# Editing a minibinder against a Streptomycetaceae anti-sigma factor antagonist

The starting design is a 90-residue helical minibinder that rests its third and fourth helices against an anti-sigma factor antagonist from Streptomycetaceae. All structures and binding effects are computed, and none is measured.

Target sequence: MLMDWLRVSSHRHEGWTVVEVSGELDVATRNQLGDHLEEVIAERTPARVVLDMSGLDFCDASGLSVLVAAHHAAKGRQGQLRLVCPQRRIRRLLHITELSDVMPVFDTVAQATAAVKDREEEVLQPWPGLQSEVTS

Starting binder sequence: SSSAKEVIKEIAKEIEDDDDDDEDVLKKAKEMLKFLRALAKDPSDENIRKAGRKLFKYADSLNDDILRLIFRLFFMIEKLMKKKKKKKKR

Folding the sequences together gives this model.
């Protein structure tokens, strides 16, 4: 093990593979996470993965580069990578690097796994007059 | 490199042009700049980690424009380090 400060595990939850990461994500530890993500993404098509970052104490630019590769790999498997990141500071880094523009970011795993079901089943008034009332 | 030095000069200018009178914020921004200068002078994994840890610690005190410039600097330096490692393998 190259680094004692990063722990990675995964489990299945409601049609998603949830990858949990804790500790410090940087240039010395990023390959441990990257290798794990690559493995779980390759297991299924569509590759539906939630990365739970809530256990991270530290993350820098070098560590975030892993997320770019994982995003593209999941798309290549007809899936997506969603992020769980309640920490305000790390969430701001995702914004500044524009990663939050391409990967949905949530506060909890429950939110991340439920969003697809709720979004498609929400009922809006379907006719033109009511459509403008709903959209405004 | 000269490109990294130009980005550092732009960061320093943004810190000076920031109309923030908060002494604590200015102190943190100047300390951050010290680590960025050290990184640019001696690009290495160790200095990437040191500067990155300072950035993470002080991020809340830095505005978005400064943070974007700092991330641009990190990407430039990592790219330069990859080129140098390839030349060493000759």
């Amino acid at each position: 093990m190259l680094m004692d400060w990063l722990r990675v595990s995964s489990h299945r939850h409601e049609g998603w593979t949830v990858v949990e990461v804790s500790g410090e994500l940087d240039v010395a530890t990023r390959n441990q996470l990257g290798d794990h993500l690559e493995e779980v993404i390759a297991e299924r098509t569509p590759a539906r993965v939630v990365l739970d970052m809530s256990g991270l104490d530290f993350c820098d630019a070098s560590g975030l580069s892993v997320l770019v590769a994982a995003h593209h790999a999941a798309k290549g498997r007809q899936g997506q990578l969603r992020l769980v990141c309640p920490q305000r500071r790390i969430r701001r880094l995702l914004h500044i690097t524009e990663l939050s523009d391409v990967m949905p970011v949530f506060d909890t795993v429950a939110q991340a796994t439920a969003a697809v079901k709720d979004r498609e089943e929400e009922v809006l008034q379907p006719w033109p007059g009511l459509q403008s009332e709903v959209t405004s | 490199s000269s490109s990294a030095k130009e980005v550092i000069k732009e960061i320093a200018k943004e810190i000076e042009d920031d109309d923030d009178d908060d002494e604590d914020v200015l102190k943190k921004a100047k300390e951050m700049l010290k680590f960025l200068r050290a990184l640019a002078k001696d690009p290495s994994d160790e200095n990437i980690r040191k500067a990155g840890r300072k950035l993470f610690k002080y991020a809340d005190s830095l505005n978005d424009d400064i943070l974007r410039l700092i991330f641009r600097l990190f990407f430039m330096i990592e790219k330069l380090m990859k080129k140098k490692k390839k030349k060493k393998k000759r």

Binder helix 3 runs from the target's acidic Glu24 and Asp26, past Phe58, to its basic Arg88, Arg89 and Arg92. Helix 4 covers a largely nonpolar target patch formed by Ala61, Leu93, Ile96 and Thr97. Each candidate is compared with the baseline, the best design up to that point.

## G52S and R68K

Binder Gly52 in helix 3 grazes target Phe58 and Asp60, while Arg68 in helix 4 rests on target Ile96. The predicted verdict is improved binding, and both edits enter the baseline. Ser52 sits against target Asp60, Lys68 retains the Ile96 contact, and binder Phe75 reaches target Ala61. Serine may fill a small gap, although this candidate does not separate the edits.

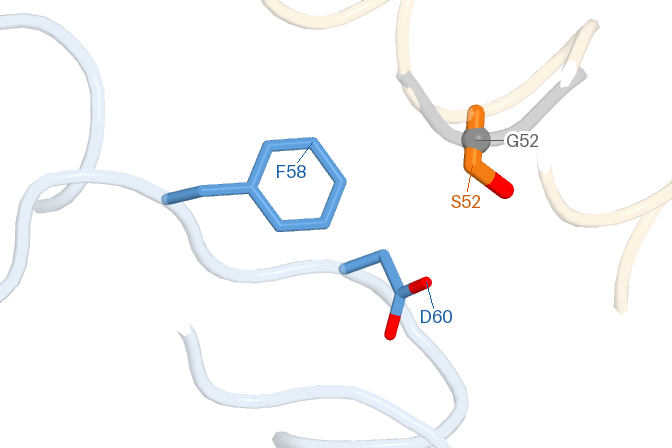
G52S beside target Phe58 and Asp60, with the old residue gray, the new one orange and target residues blue. Throughout, dashed lines are the polar contacts of just the one model drawn; the text goes by what most predictions agree on, which may be fewer bonds.

## S52T

This edit adds a methyl group to binder Ser52, which lies against target Asp60. Put simply, the binder is predicted to hold far less tightly, and serine stays. No reliable bound arrangement emerges, possibly because the space is too narrow for a branched side chain.

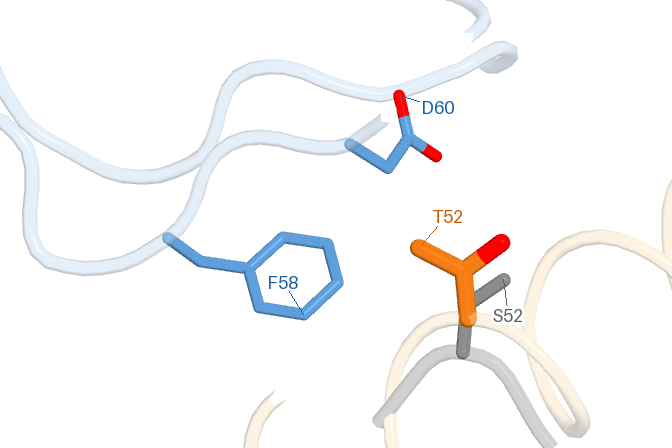
S52T with target Phe58 and Asp60.

## A59Q

Binder Ala59 in helix 3 touches target Arg89 and forms a backbone hydrogen bond to Arg92. In the model, A59Q helps binding, and it is carried forward. Gln59 keeps both contacts. Elsewhere, binder Ser52 gains a hydrogen bond to target Asp60, while binder Asp60 loses its salt bridge to target Arg88. A longer, neutral polar side chain may fit better beside the arginines, but the contacts give no clear cause.

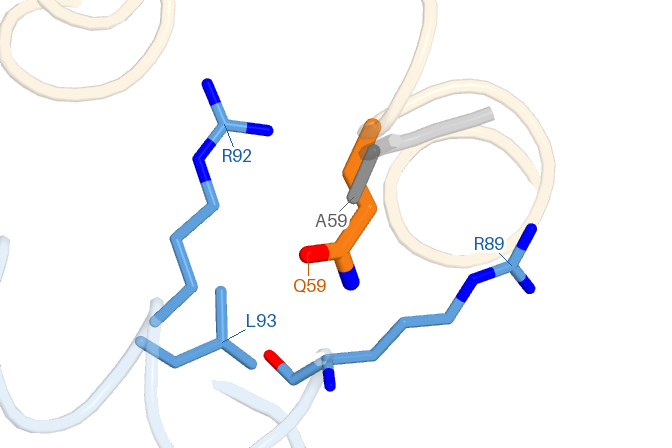
A59Q with target Arg89, Arg92 and Leu93.

## F56M, D60N and F71M

In helix 3, binder Phe56 contacts target Phe58, Arg89, Ile90 and Leu93, and binder Asp60 pairs with Arg89. In helix 4, Phe71 covers target Ala61, Leu64, Leu93 and Thr97. The edits are expected to leave binding about as it is and are not kept. Met56 retains Phe58 and Leu93, Met71 loses only Leu64, and Asn60 gives up the salt bridge. Methionine probably preserves enough nonpolar packing to replace the rings.

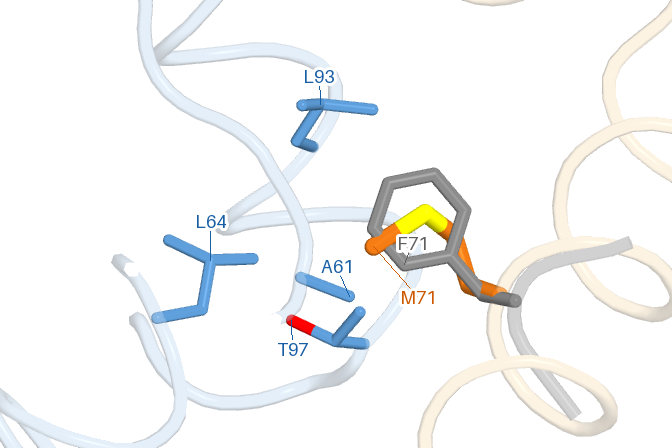
F71M with target Ala61, Leu64, Leu93 and Thr97.

## Q59E and L62Y

Binder Gln59 touches target Arg89, and both it and loop residue Leu62 make backbone hydrogen bonds to target Arg92. The computed verdict is much weaker binding, so the baseline stands. Both hydrogen bonds survive, but binder Phe56 loses target Ile90 and Leu93. Disturbed packing may outweigh any benefit of an acid near the arginines, though neither edit is isolated.

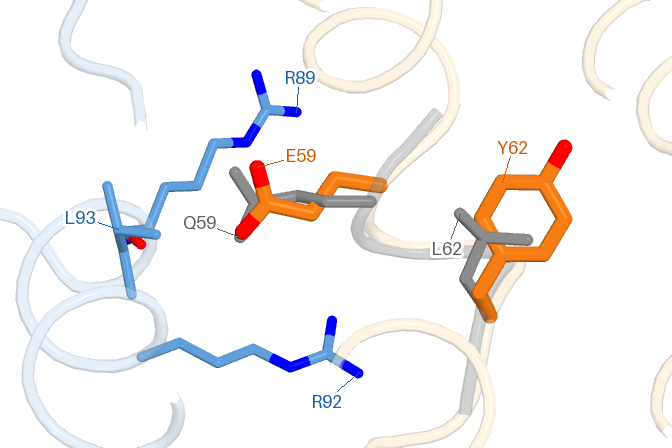
Q59E and L62Y with target Arg89, Arg92 and Leu93.

## R49Y, R53Y and Q59D

In helix 3, binder Arg49 forms salt bridges with target Asp4 and Asp26, and Arg53 with those two and Glu24. Binder Gln59 meets target Arg89 and Arg92. In short, the modelled binder holds far less tightly, and the edits are dropped. Its placement on the target is uncertain. Removing both positive charges from the acidic patch is a plausible cause, and Asp59 may contribute.

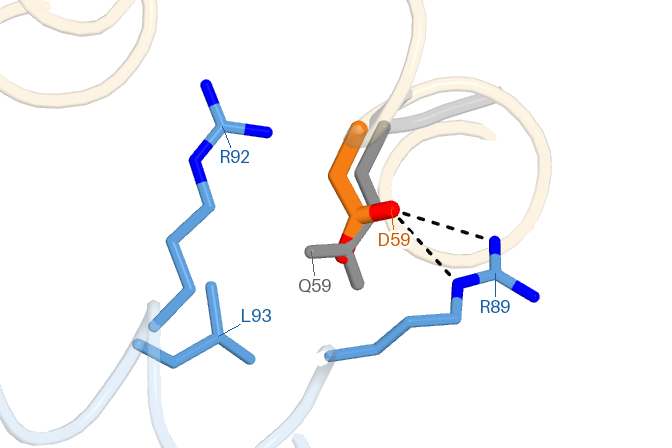
Q59D with target Arg89, Arg92 and Leu93.

## D60Q

Binder Asp60 forms a salt bridge with target Arg89. Replacing it with glutamine greatly hurts predicted binding, so aspartate remains. Gln60 still touches Arg89 without pairing charges, and contacts with target Val27 and Ser62 disappear. Charge loss alone is an incomplete explanation, since asparagine is tolerated alongside two methionine edits. Glutamine's extra length may also matter.

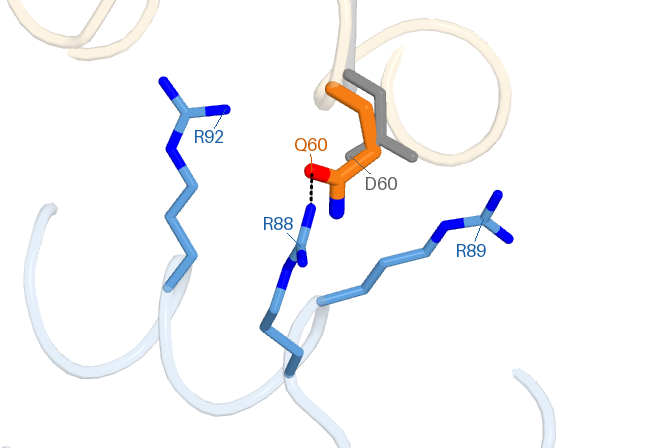
D60Q with target Arg88, Arg89 and Arg92.

## R53F, F56I and K57W

Binder Arg53 engages the target's acidic patch, Phe56 lies between target Phe58 and Leu93, and neighboring Lys57 brushes target Arg89. These edits are expected to weaken binding sharply and are discarded. The model finds no dependable pose. Lost salt bridges and altered side-chain shapes along helix 3 could both contribute.

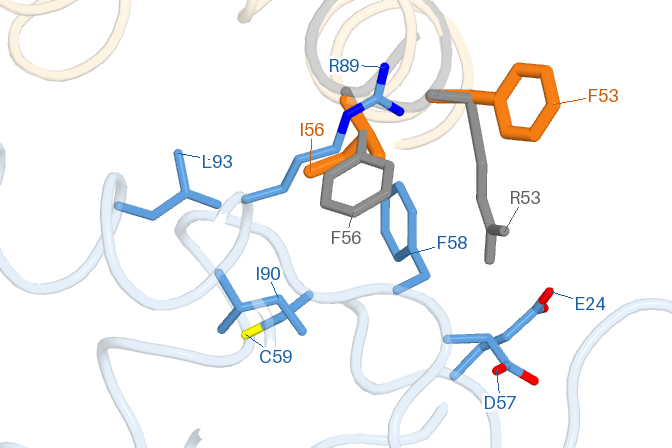
F56I and R53F laid onto the earlier design's pose, with target residues including Glu24, Phe58, Arg89 and Leu93.

## D64Q and K68V

In helix 4, binder Asp64 pairs with target Arg92, and both it and Lys68 touch target Ile96. The predicted verdict is much worse binding, and the baseline is unchanged. Gln64 only skims Arg92, and Val68 makes no lasting contact. New salt bridges from binder Asp60 to target Arg88 and Arg92 apparently cannot make up for loosening this end of helix 4.

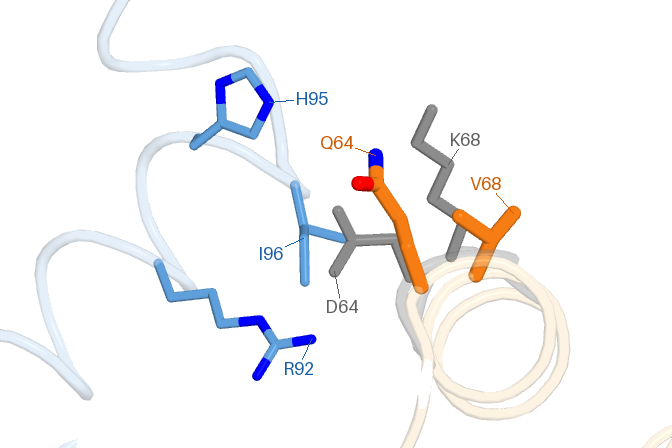
D64Q and K68V with target Arg92, His95 and Ile96.

## S52N and F71A

Binder Ser52 hydrogen-bonds to target Asp60, and Phe71 spans the target's nonpolar patch. Simply stated, the pair makes the computed hold far weaker and is not retained. Asn52 touches Asp60 without the hydrogen bond, while Ala71 scarcely reaches target Ala61. Uncovering the patch is probably costly, although crowding at position 52 may share responsibility.

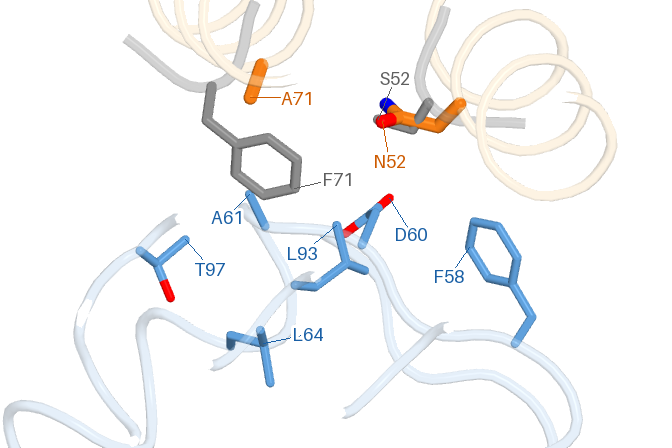
F71A and S52N with target Phe58, Asp60, Ala61, Leu64, Leu93 and Thr97.

## R49M

Binder Arg49 bridges to target Asp4 and Asp26. Methionine here makes little difference to predicted binding, and the baseline keeps arginine. Met49 trades the salt bridges for contact with target Val27. The charge appears dispensable, perhaps because binder Arg53 still serves the acidic patch.

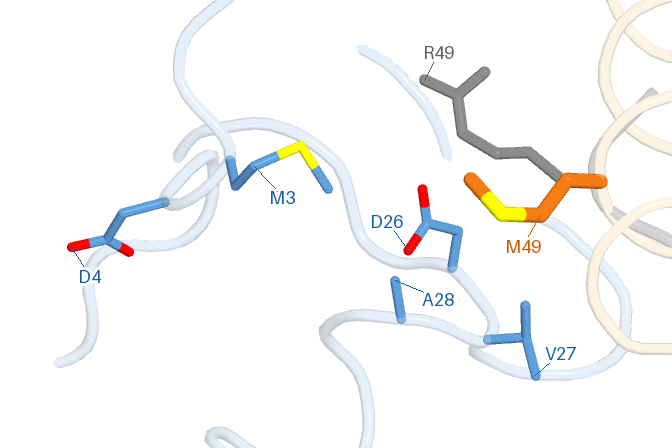
R49M with target Met3, Asp4, Asp26, Val27 and Ala28.

## F56Q and L62Q

Binder Phe56 nestles among target Phe58, Arg89, Ile90 and Leu93, while the Leu62 backbone bonds to target Arg92. The pair is expected to weaken binding greatly and is set aside. Gln62 preserves the backbone bond, but Gln56 loses Ile90 and Leu93. Because similarly sized methionine is tolerated at 56, polarity there is a likely problem, though L62Q may contribute.

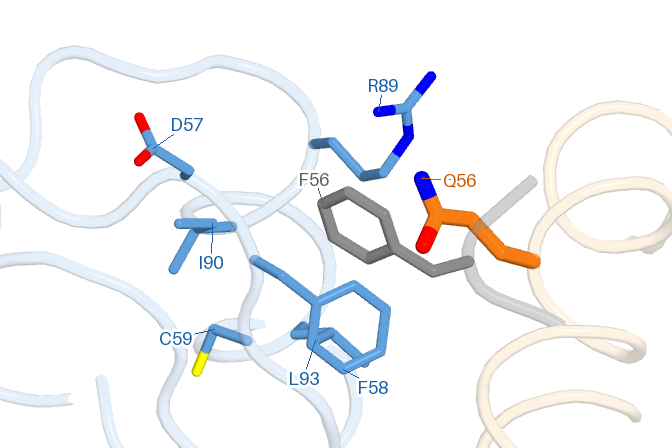
F56Q with target residues including Phe58, Arg89, Ile90 and Leu93.

## K68R

This edit returns binder Lys68, which rests on target Ile96, to arginine. The computed verdict is steady binding, and lysine stays. Arg68 makes the same contact, suggesting that either long side chain serves and that the earlier paired gain owes more to G52S.

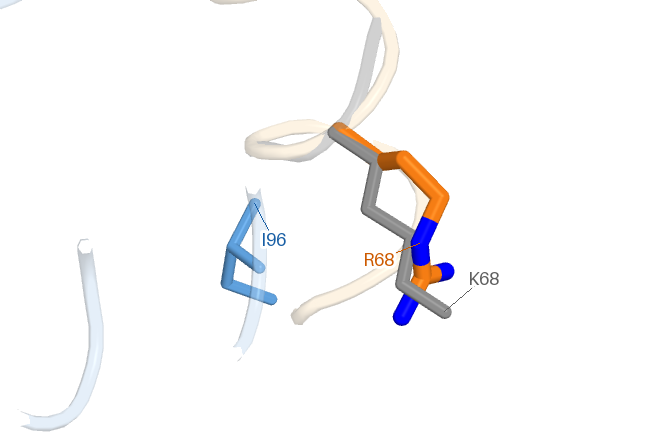
K68R with target Ile96, the old binder laid onto the new pose.

## F74I

Binder Phe74 in helix 4 touches target Ala61. Put simply, F74I makes the modelled binder hold less tightly, so phenylalanine remains. Ile74 has no persistent target contact, probably because the shorter, branched side chain lacks the ring's reach.

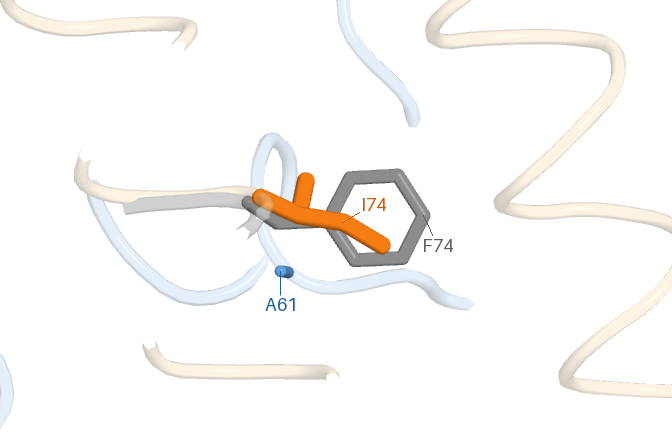
F74I with target Ala61, the old binder laid onto the new pose.

## R49Y and R53Y

Binder Arg49 and Arg53 together engage target Asp4, Glu24 and Asp26. With Gln59 left intact, the two tyrosines severely hurt predicted binding and are not adopted. The salt bridges vanish, Tyr53 retains only target Phe58, and binder Ser52 loses its hydrogen bond. Given the tolerance for R49M, losing Arg53 is the likelier cause, although a ring at 49 may also fit poorly.

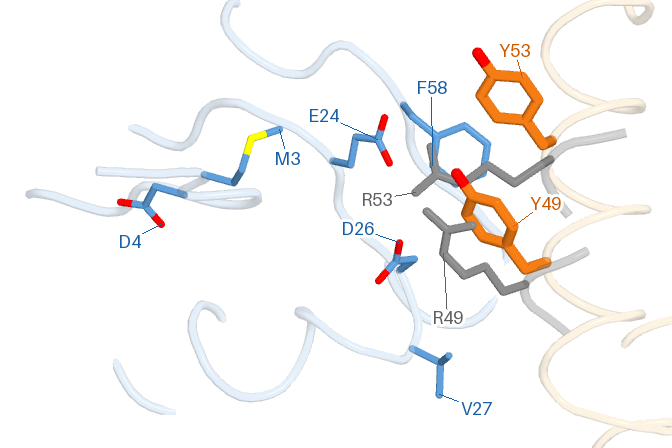
R49Y and R53Y with target residues including Asp4, Glu24, Asp26 and Phe58.

## I48F, E78F and K88A

Binder Ile48 in helix 3 lightly contacts target Ser62. In helix 4, Glu78 pairs with target Arg30 and hydrogen-bonds to Ser62, while Lys88 has no stable target partner. The edits are expected to improve binding, and all three join the baseline. Phe48 and Phe78 both lie against Ser62, Phe78 also meets Arg30, and Ala88 stays unengaged. Binder Phe75 gains target Leu64. Broader packing may outweigh the lost polar bonds, but no single edit can be credited.

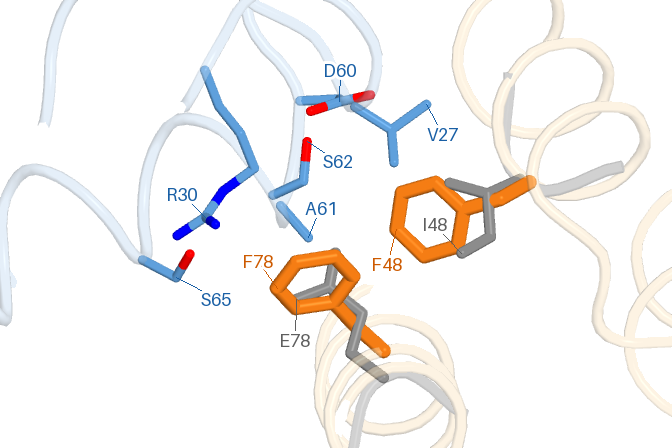
E78F and I48F with target residues including Val27, Arg30, Ser62 and Ser65.

## I11V, A38V and F71L

Binder Ile11 and Ala38, in helices 1 and 2, lie outside the interface, whereas Phe71 contacts target Ala61, Leu64, Leu93, Ile96 and Thr97. The predicted verdict is little change, and the baseline stands. Leu71 keeps Leu93, Ile96 and Thr97, and binder Lys68 gains a salt bridge to target Glu98. As with methionine, nonpolar bulk seems sufficient at 71.

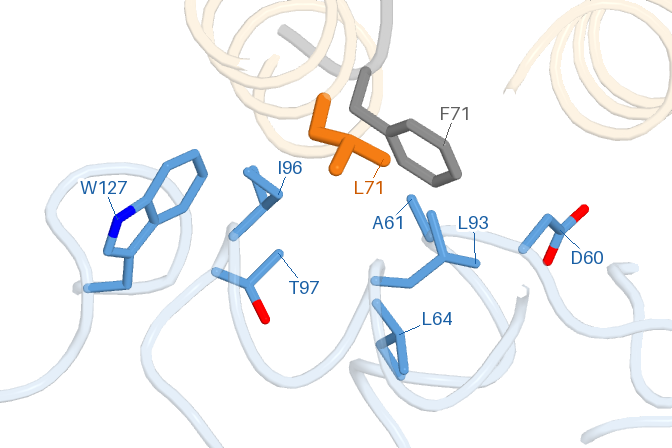
F71L with target residues including Ala61, Leu64, Leu93, Ile96 and Thr97.

## L62F, N63S and K82Q

In the binder loop, Leu62 bonds through its backbone to target Arg92 and Asn63 brushes it. Lys82 in helix 4 makes no sustained contact. Overall, the candidate is predicted to hold about as before and is not kept. The loop contacts persist, and Gln82 just reaches target Arg30. A backbone-mediated bond probably leaves some freedom in the side chain.

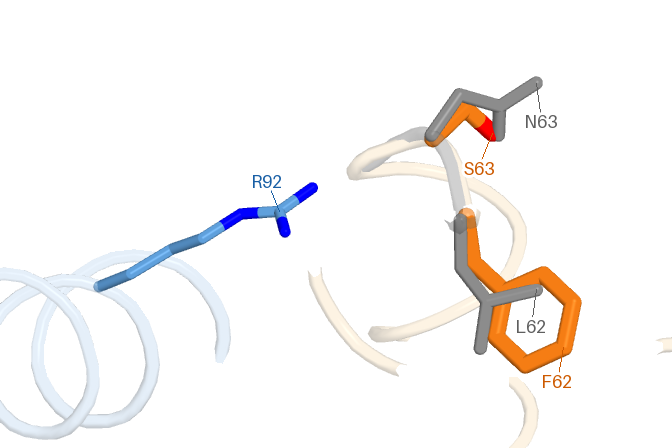
L62F and N63S with target Arg92.

## K84M

Binder Lys84, late in helix 4, has no regular target contact. Changing it to methionine leaves computed binding essentially unchanged, and lysine is retained. Met84 also finds no partner, consistent with a position outside the interface.

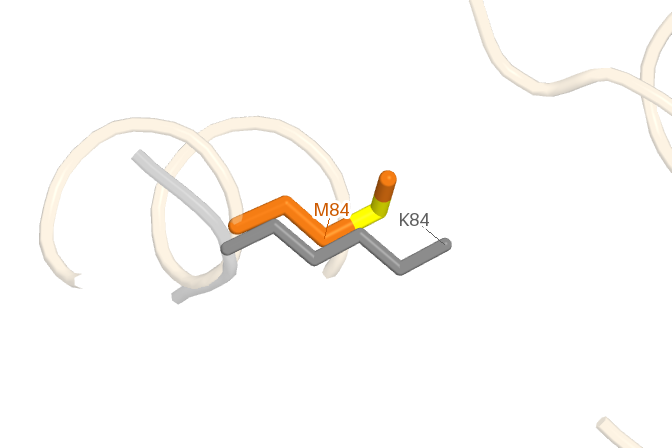
K84M, with no target residue near enough to be drawn.

## The final design and what the target favors

The best design carries I48F, G52S, A59Q, R68K, E78F and K88A. It has a confidently modelled interface and is predicted to bind far better than the start.

Final binder sequence: SSSAKEVIKEIAKEIEDDDDDDEDVLKKAKEMLKFLRALAKDPSDENFRKASRKLFKYQDSLNDDILKLIFRLFFMIFKLMKKKKKKAKR

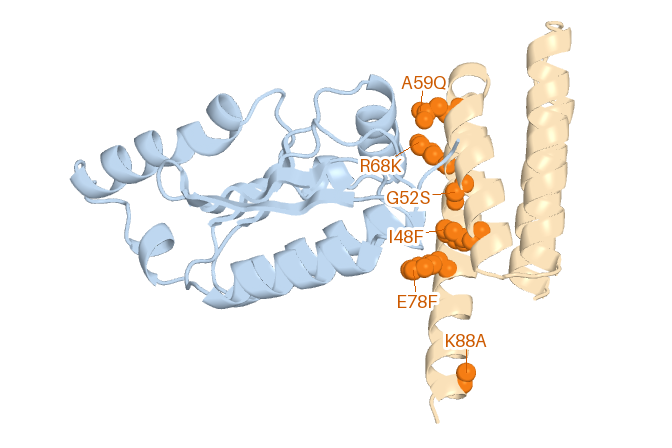
The final complex, with the target pale blue, the binder pale orange and side chains that differ from the start shown as orange spheres.

The predictions favor a nonpolar center flanked by complementary charges. Binder positions 56 and 71 call for sizable hydrophobic side chains around target Leu93. Phenylalanine serves, and within combined edits so do methionine at both and leucine at 71. Phe74 supplies the reach to target Ala61, and rings at 48 and 78 near target Ser62 are favored as a set with K88A.

Around this center, the predictions favor binder Arg53 against the acidic patch, a small serine at 52 beside target Asp60, and binder Gln59, Asp60 and Asp64 facing the target's arginines. Either lysine or arginine at 68 covers target Ile96. They disfavor threonine at 52, glutamine at 60 and isoleucine at 74. With less certainty, because the edits occur in groups, they also disfavor an aromatic residue at 53, a polar one at 56, an acid at 59, alanine at 71, and neutralizing 64 while shortening 68.